# Point mutations in a nanobody designed against acyl carrier protein

Target, acyl carrier protein from Bacteroidota: MNNSEKLLNVFSNALGIRKDKVNDQLAYQTFPQWDSISHMVLITELEDAFEIQLNDKDVLQMDTYSNVKSQLQKYNISFD

Starting nanobody, numbered sequentially along the chain: QVQLVESGGGMVQPGGSLRLSCAASGFTGTVKLLSWVRRAPGKGPEWVSTIIVETGTTSYADSVKGRFTISRDNAKNTLYLQMNSLKPEDTALYYCTAFVKEPDRGRRRRRLYWGQGTQVTVSS

Folding the sequences together gives this model.
């Protein structure tokens, strides 16, 4: 499973939404299914799926799907 | 191991009140957030309320503001949800959750723990 597919799976599972709803327009607290609890789930699932430990500064920047990708690149995780 | 055990659910008429409790034990790290989450029939999980352990700061979903109060008792290691003016749409399985920063392989990792849930049913 490539990193892009893995990331789609993580978002779909954490937010409880279909993969086709996951795109660069997806934003924390703007999108109803991305709330405080699903955000916490998302962070734990990212750490598990990519086998990383996210620092607090990087987590604070994870407010859109696009920004999550940007922060993960700091951990040597590349997308397409 | 980590245990979150909810209680206090039951059947109540609209306008009634219930108090949910969550007994928490077995944490090996720092509990950062304690939350209530509910799951209505045929729906996904819905965040209800959170308390920040360090500061005591509380927050609520718009649908429950003014009716529900989250609190905790540090001495008893117990989380509460006081639910007043209950409505049929409050019918759900209510879960206690804990967001914890704990040791993992010489580093710290975030974990979200869930209880088994307690059923709240609001109907005539």
């Amino acid at each position: 499973m490539n990193n892009s597919e893995k990331l789609l799976n993580v978002f779909s599972n954490a937010l409880g939404i279909r993969k086709d709803k996951v795109n660069d327009q997806l934003a924390y607290q703007t999108f109803p299914q991305w709330d405080s609890i699903s955000h916490m789930v998302l962070i734990t699932e990212l750490e598990d799926a990519f086998e990383i430990q996210l620092n607090d500064k990087d987590v604070l920047q994870m407010d859109t799907y696009s920004n999550v990708k940007s922060q993960l690149q700091k951990y040597n995780i590349s997308f397409d | 191991q980590v245990q979150l055990v909810e209680s206090g659910g039951g059947m109540v008429q609209p306008g009634g009140s219930l108090r949910l409790s969550c007994a928490a034990s077995g944490f090996t790290g720092t509990v950062k957030l304690l939350s209530w989450v509910r799951r209505a029939p045929g729906k996904g999980p819905e965040w209800v309320s959170t308390i920040i352990v360090e500061t005591g700061t509380t927050s609520y979903a718009d649908s429950v503001k003014g009716r529900f109060t989250i609190s905790r008792d540090n001495a008893k290691n117990t989380l509460y949800l006081q639910m007043n003016s209950l409505k049929p749409e409050d019918t759900a399985l209510y879960y206690c959750t804990a967001f914890v920063k704990e040791p993992d392989r010489g580093r710290r990792r975030r974990r979200l723990y869930w209880g088994q849930g307690t059923q709240v049913t609001v109907s005539s």

All structures and mutational effects described here come from computational prediction, not measurement.

## Arg107Asp

Arg107Asp, in the binder's CDR3, is expected to reduce affinity relative to the starting design. Arg107 rests against target Gln53, whereas the aspartate variant cannot be placed reliably. A negative charge may be poorly suited to this acidic target.

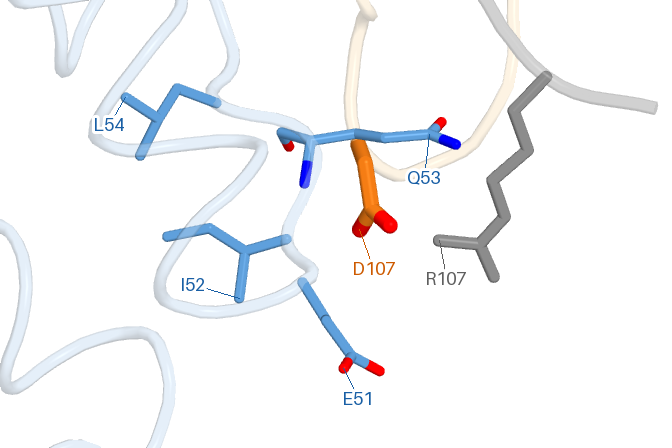
Arg107Asp overlaid on the earlier pose near target Glu51, Ile52, Gln53 and Leu54, with the old side chain gray, the new one orange and target residues blue. In every panel, a dashed line is a polar contact in that particular model; some don't hold up in repeat predictions, and the text doesn't count them.

## Arg107Ser

The predicted effect of Arg107Ser is also negative. The arginine's packing against target Gln53 gives way to an uncertain binding mode. Since serine is neutral, the loss of arginine's length or positive charge seems to matter even without added repulsion.

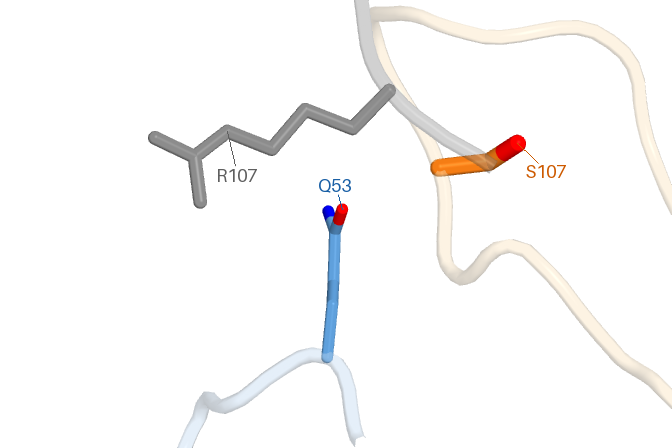
Arg107Ser superimposed on the earlier pose beside target Gln53.

## Arg111Trp

The CDR3 variant Arg111Trp underperforms in silico. Arg111 only grazes target Thr44, yet with tryptophan the complex has no dependable pose. So faint a contact does not explain the result.

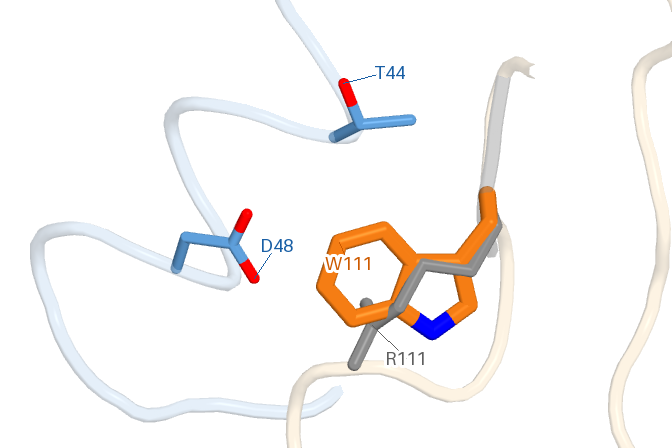
Arg111Trp overlaid on the earlier pose, with target Thr44 and Asp48.

## Phe99Leu

Phe99Leu, in CDR3, is disfavored by the calculation, so the starting design is retained. The phenyl ring lies against target Met40 and Thr44, and no convincing complex emerges with leucine. Hydrophobicity alone appears insufficient on this helical surface, which may need the broad, flat ring.

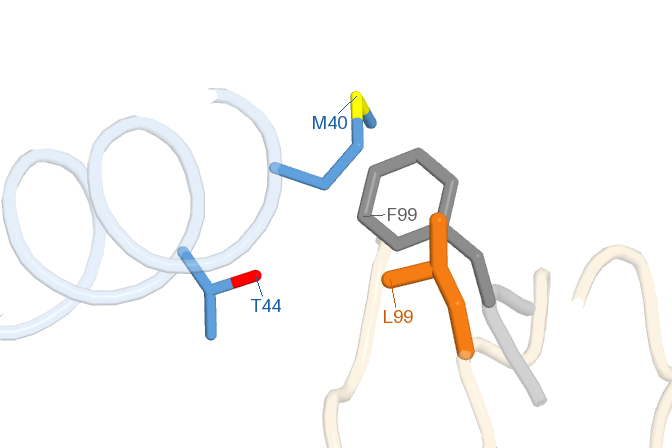
Phe99Leu with target Met40 and Thr44.

## Arg108His

Arg108His, in CDR3, is expected to enhance affinity and becomes the best design so far. Arg108 only brushes target Gln53. His108 hydrogen-bonds through its backbone to that residue and also bonds to the backbone of target Leu54. Elsewhere, binder Thr50 in CDR2 gains a hydrogen bond to target Ser36. The more compact histidine may let CDR3 settle closer to the target loop.

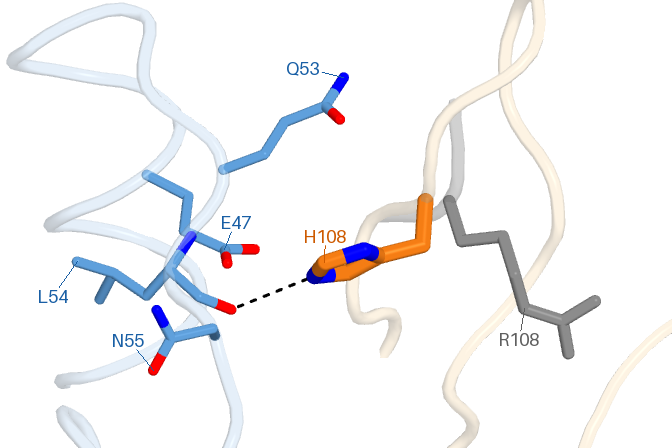
Arg108His with target Glu47, Gln53, Leu54 and Asn55.

## Arg111Gln

Added to the His108 design, Arg111Gln is predicted to weaken binding. Arginine's marginal contact with target Thr44 is replaced by no persistent contact at all. Both glutamine and tryptophan remove a positive charge, so longer-range attraction to the acidic target is a possible role for this position.

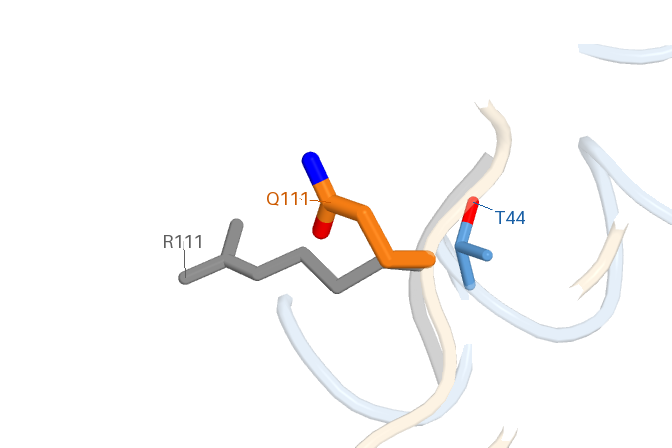
Arg111Gln beside target Thr44.

## Leu112Asn

The predicted effect of Leu112Asn, in CDR3, is strongly negative. Leu112 sits against target Ile37 and Met40, and the variant has no well-defined pose. Asparagine is close to leucine in size, which suggests that its polar amide is the mismatch with this nonpolar patch.

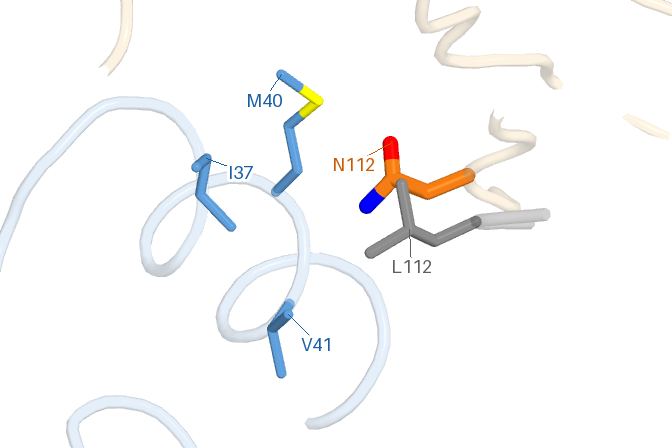
Leu112Asn with target Ile37, Met40 and Val41.

## Arg110Ile

The CDR3 variant Arg110Ile is predicted to bind far more weakly. Arg110 forms salt bridges with target Glu47 and Asp56, bonds to the backbone of target Leu54, and uses its own backbone to bond to Glu47. With isoleucine, the binder's placement becomes unreliable. This short, branched side chain probably cannot span the site, and it offers no polar group to these partners.

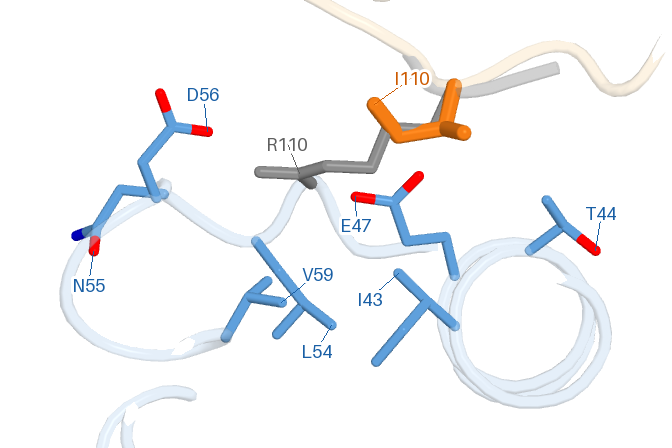
Arg110Ile overlaid on the earlier pose, with target Ile43, Thr44, Glu47, Leu54, Asn55, Asp56 and Val59.

## Arg107Thr

Arg107Thr underperforms the best design so far in silico. Threonine keeps the packing against target Gln53 and even adds a hydrogen bond to it, so the contacts do not account for the decline. As with serine and aspartate, the missing positive charge or reach may be responsible.

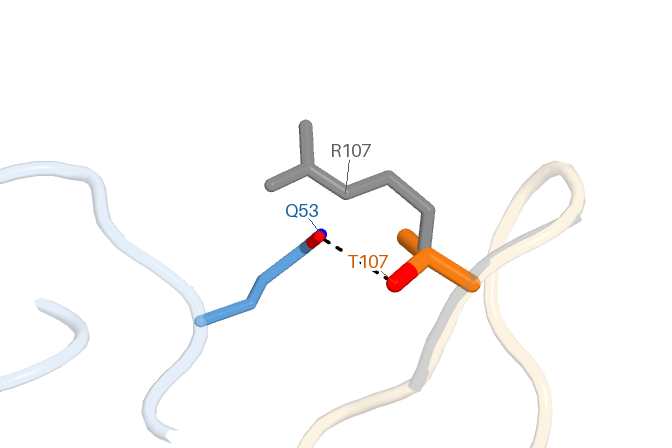
Arg107Thr beside target Gln53.

## Arg109Asn

Arg109Asn, in CDR3, is expected to reduce affinity sharply. Arg109 makes only glancing contact with target Glu47 in the best design so far, although it forms a salt bridge with target Asp48 in the starting design. The asparagine variant yields no trustworthy pose, perhaps because it loses attraction to these carboxylates or alters the loop's shape.

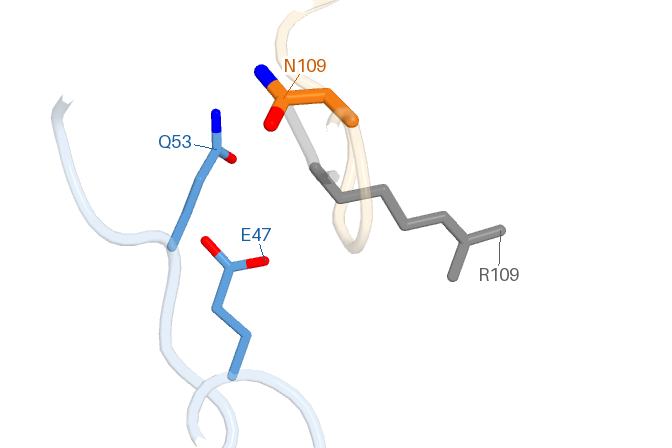
Arg109Asn with target Glu47 and Gln53.

## Arg107Asp

Arg107Asp, now in the His108 background, is strongly disfavored by the calculation. It again removes the arginine that lies against target Gln53 and leaves the binding mode unresolved. Losses in both backgrounds are consistent with an unfavorable charge reversal.

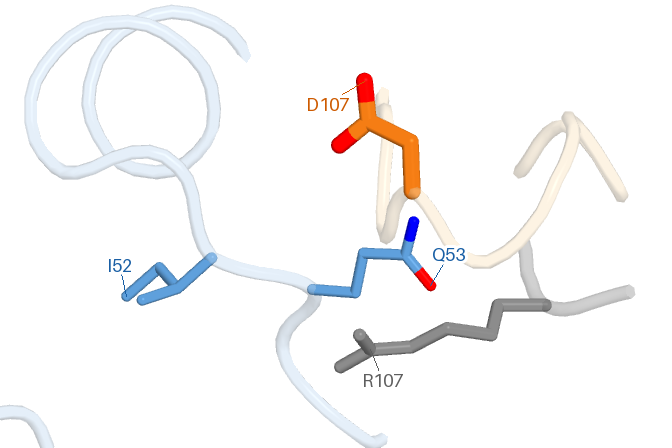
Arg107Asp superimposed on the earlier pose near target Ile52 and Gln53.

## Leu112Glu

With Leu112Glu, the nanobody is predicted to bind much more weakly. The leucine covering target Ile37 and Met40 is gone, and no credible arrangement is found. Burying a carboxylate is costly, and together with the asparagine result this points to a need for a nonpolar side chain.

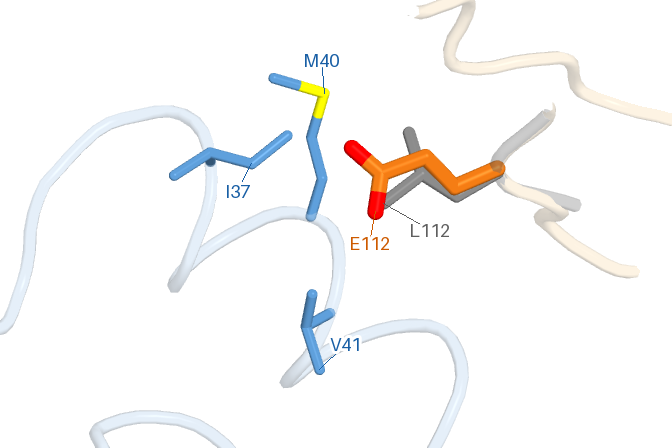
Leu112Glu overlaid on the earlier pose, with target Ile37, Met40 and Val41.

## Phe99Tyr

Phe99Tyr has a large negative predicted effect. In the best design so far, Phe99 nestles against target Met40, Ile43 and Thr44, and adding a hydroxyl leaves the pose uncertain. That group may lack room or a hydrogen-bonding partner. With leucine also disfavored, the site appears selective for both shape and nonpolar character.

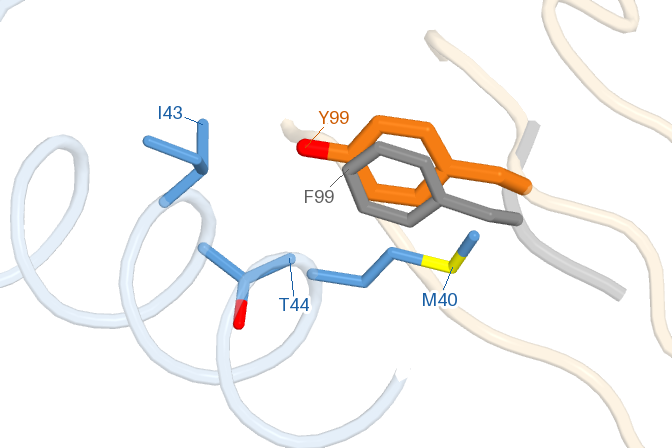
Phe99Tyr with target Met40, Ile43 and Thr44.

## His108Leu

His108Leu is expected to reduce affinity, and histidine is kept. The hydrogen bonds to target Gln53 and Leu54 give way to a light touch on Gln53. Binder Thr50 also loses its bond to target Ser36, while binder Arg110 gains packing against target Ile43. The added packing apparently does not make up for the lost polar contacts.

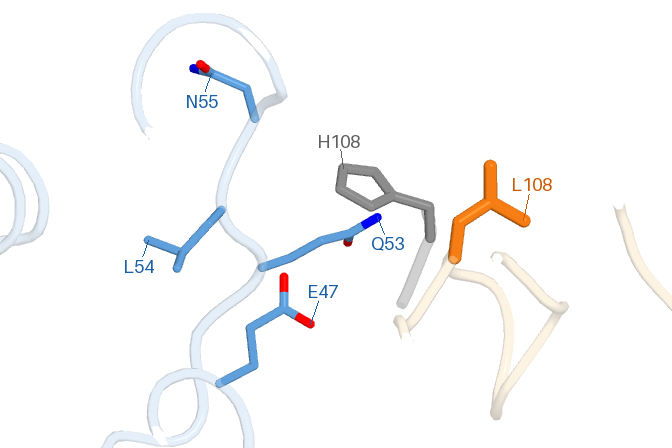
His108Leu with target Glu47, Gln53, Leu54 and Asn55.

## Arg110Tyr

The Arg110Tyr variant is predicted to bind more tightly, and the mutation is carried forward with Arg108His. Tyrosine gives up arginine's salt bridges and its bond to target Leu54, but keeps the backbone hydrogen bond to target Glu47. It also packs against target Ile43, Glu47 and Val59 and hydrogen-bonds to target Asp56.

Binder Lys101 now bonds to the backbone of target Leu54, while binder Phe99 loses contact with target Thr44. Tyrosine plausibly suits this mixed site because its ring covers nonpolar surface while its hydroxyl reaches a carboxylate, a combination that isoleucine lacks.

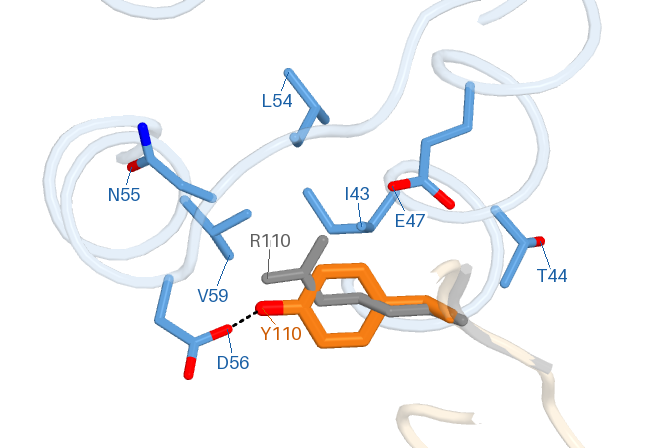
Arg110Tyr with target Ile43, Thr44, Glu47, Leu54, Asn55, Asp56 and Val59.

## Tyr110Trp

The calculation disfavors Tyr110Trp, so tyrosine stays. Tryptophan preserves the contacts with target Ile43, Glu47 and Val59, but lies against target Asp56 without hydrogen-bonding to it. It bonds instead to the backbone of target Leu54, and binder Lys101 loses its own bond there. The larger ring seems a poor trade for tyrosine's hydrogen-bonding arrangement.

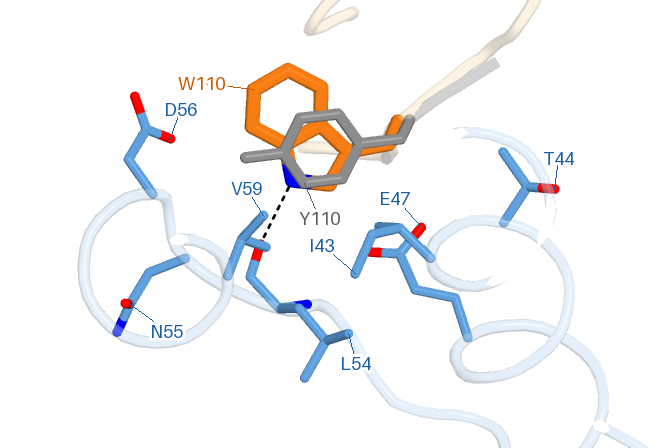
Tyr110Trp with target Ile43, Thr44, Glu47, Leu54, Asn55, Asp56 and Val59.

## Leu33Ala

Leu33Ala, in CDR1, outperforms the best design so far in silico and is retained. Leucine presses against target Met40, whereas alanine scarcely reaches it. Reduced contact does not itself explain the gain, though a smaller side chain might ease crowding where binder Phe99 and Leu112 meet the same methionine.

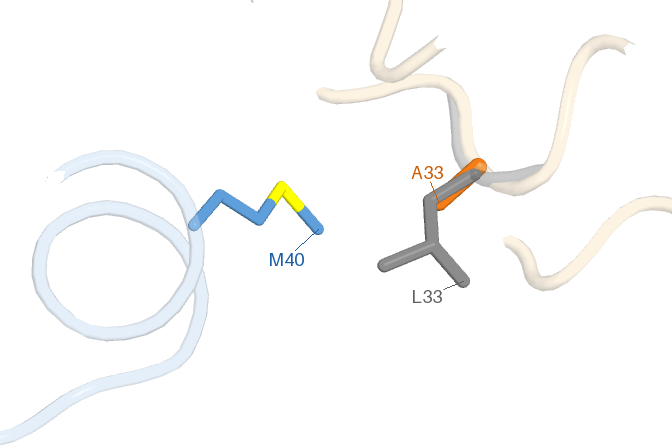
Leu33Ala beside target Met40.

## Leu33Ala/Arg108His/Arg110Tyr

The best design overall carries Leu33Ala/Arg108His/Arg110Tyr. It is predicted to bind far more tightly than the starting design, and its interface is modelled with confidence.

Final nanobody: QVQLVESGGGMVQPGGSLRLSCAASGFTGTVKALSWVRRAPGKGPEWVSTIIVETGTTSYADSVKGRFTISRDNAKNTLYLQMNSLKPEDTALYYCTAFVKEPDRGRHRYRLYWGQGTQVTVSS

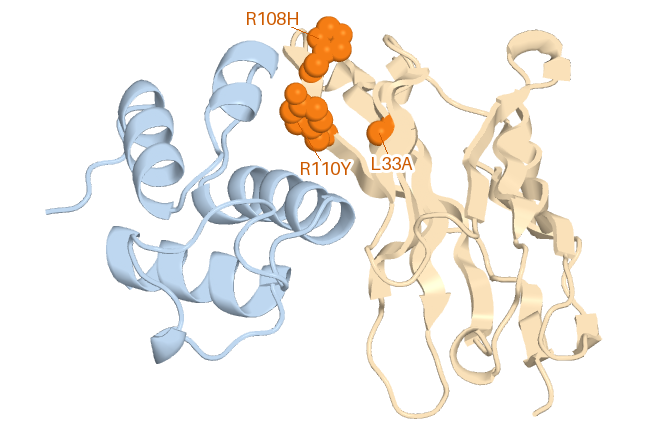
The whole final complex, with the target pale blue, the binder pale orange and side chains that differ from the start as orange spheres.

## What the predictions favor

The predictions favor nonpolar coverage of the target's helical Ile37, Met40, Val41 and Ile43, supplied by phenylalanine at binder position 99 and leucine at 112. Binder Val37, Trp47, Thr97 and Trp114 also surround target Ile37, although no variant tests them. At binder position 33, the smaller alanine is preferred to leucine.

Beside this patch, the preferred residue at binder position 110 is tyrosine, which combines ring packing with a hydrogen bond to target Asp56. In the final model, binder Lys32 and Lys101 form salt bridges with that aspartate, and binder Thr50 and Asp104 hydrogen-bond to target Ser36 and Gln53, respectively. Histidine is favored at binder position 108, even though its earlier hydrogen bonds are not among the final contacts.

The calculations also favor keeping arginine at binder positions 107, 109 and 111, possibly for charge complementarity, despite their limited direct contact. They argue against an acidic residue at 107, polar or charged replacements at 112, leucine or tyrosine at 99, leucine at 108, and isoleucine or tryptophan at 110.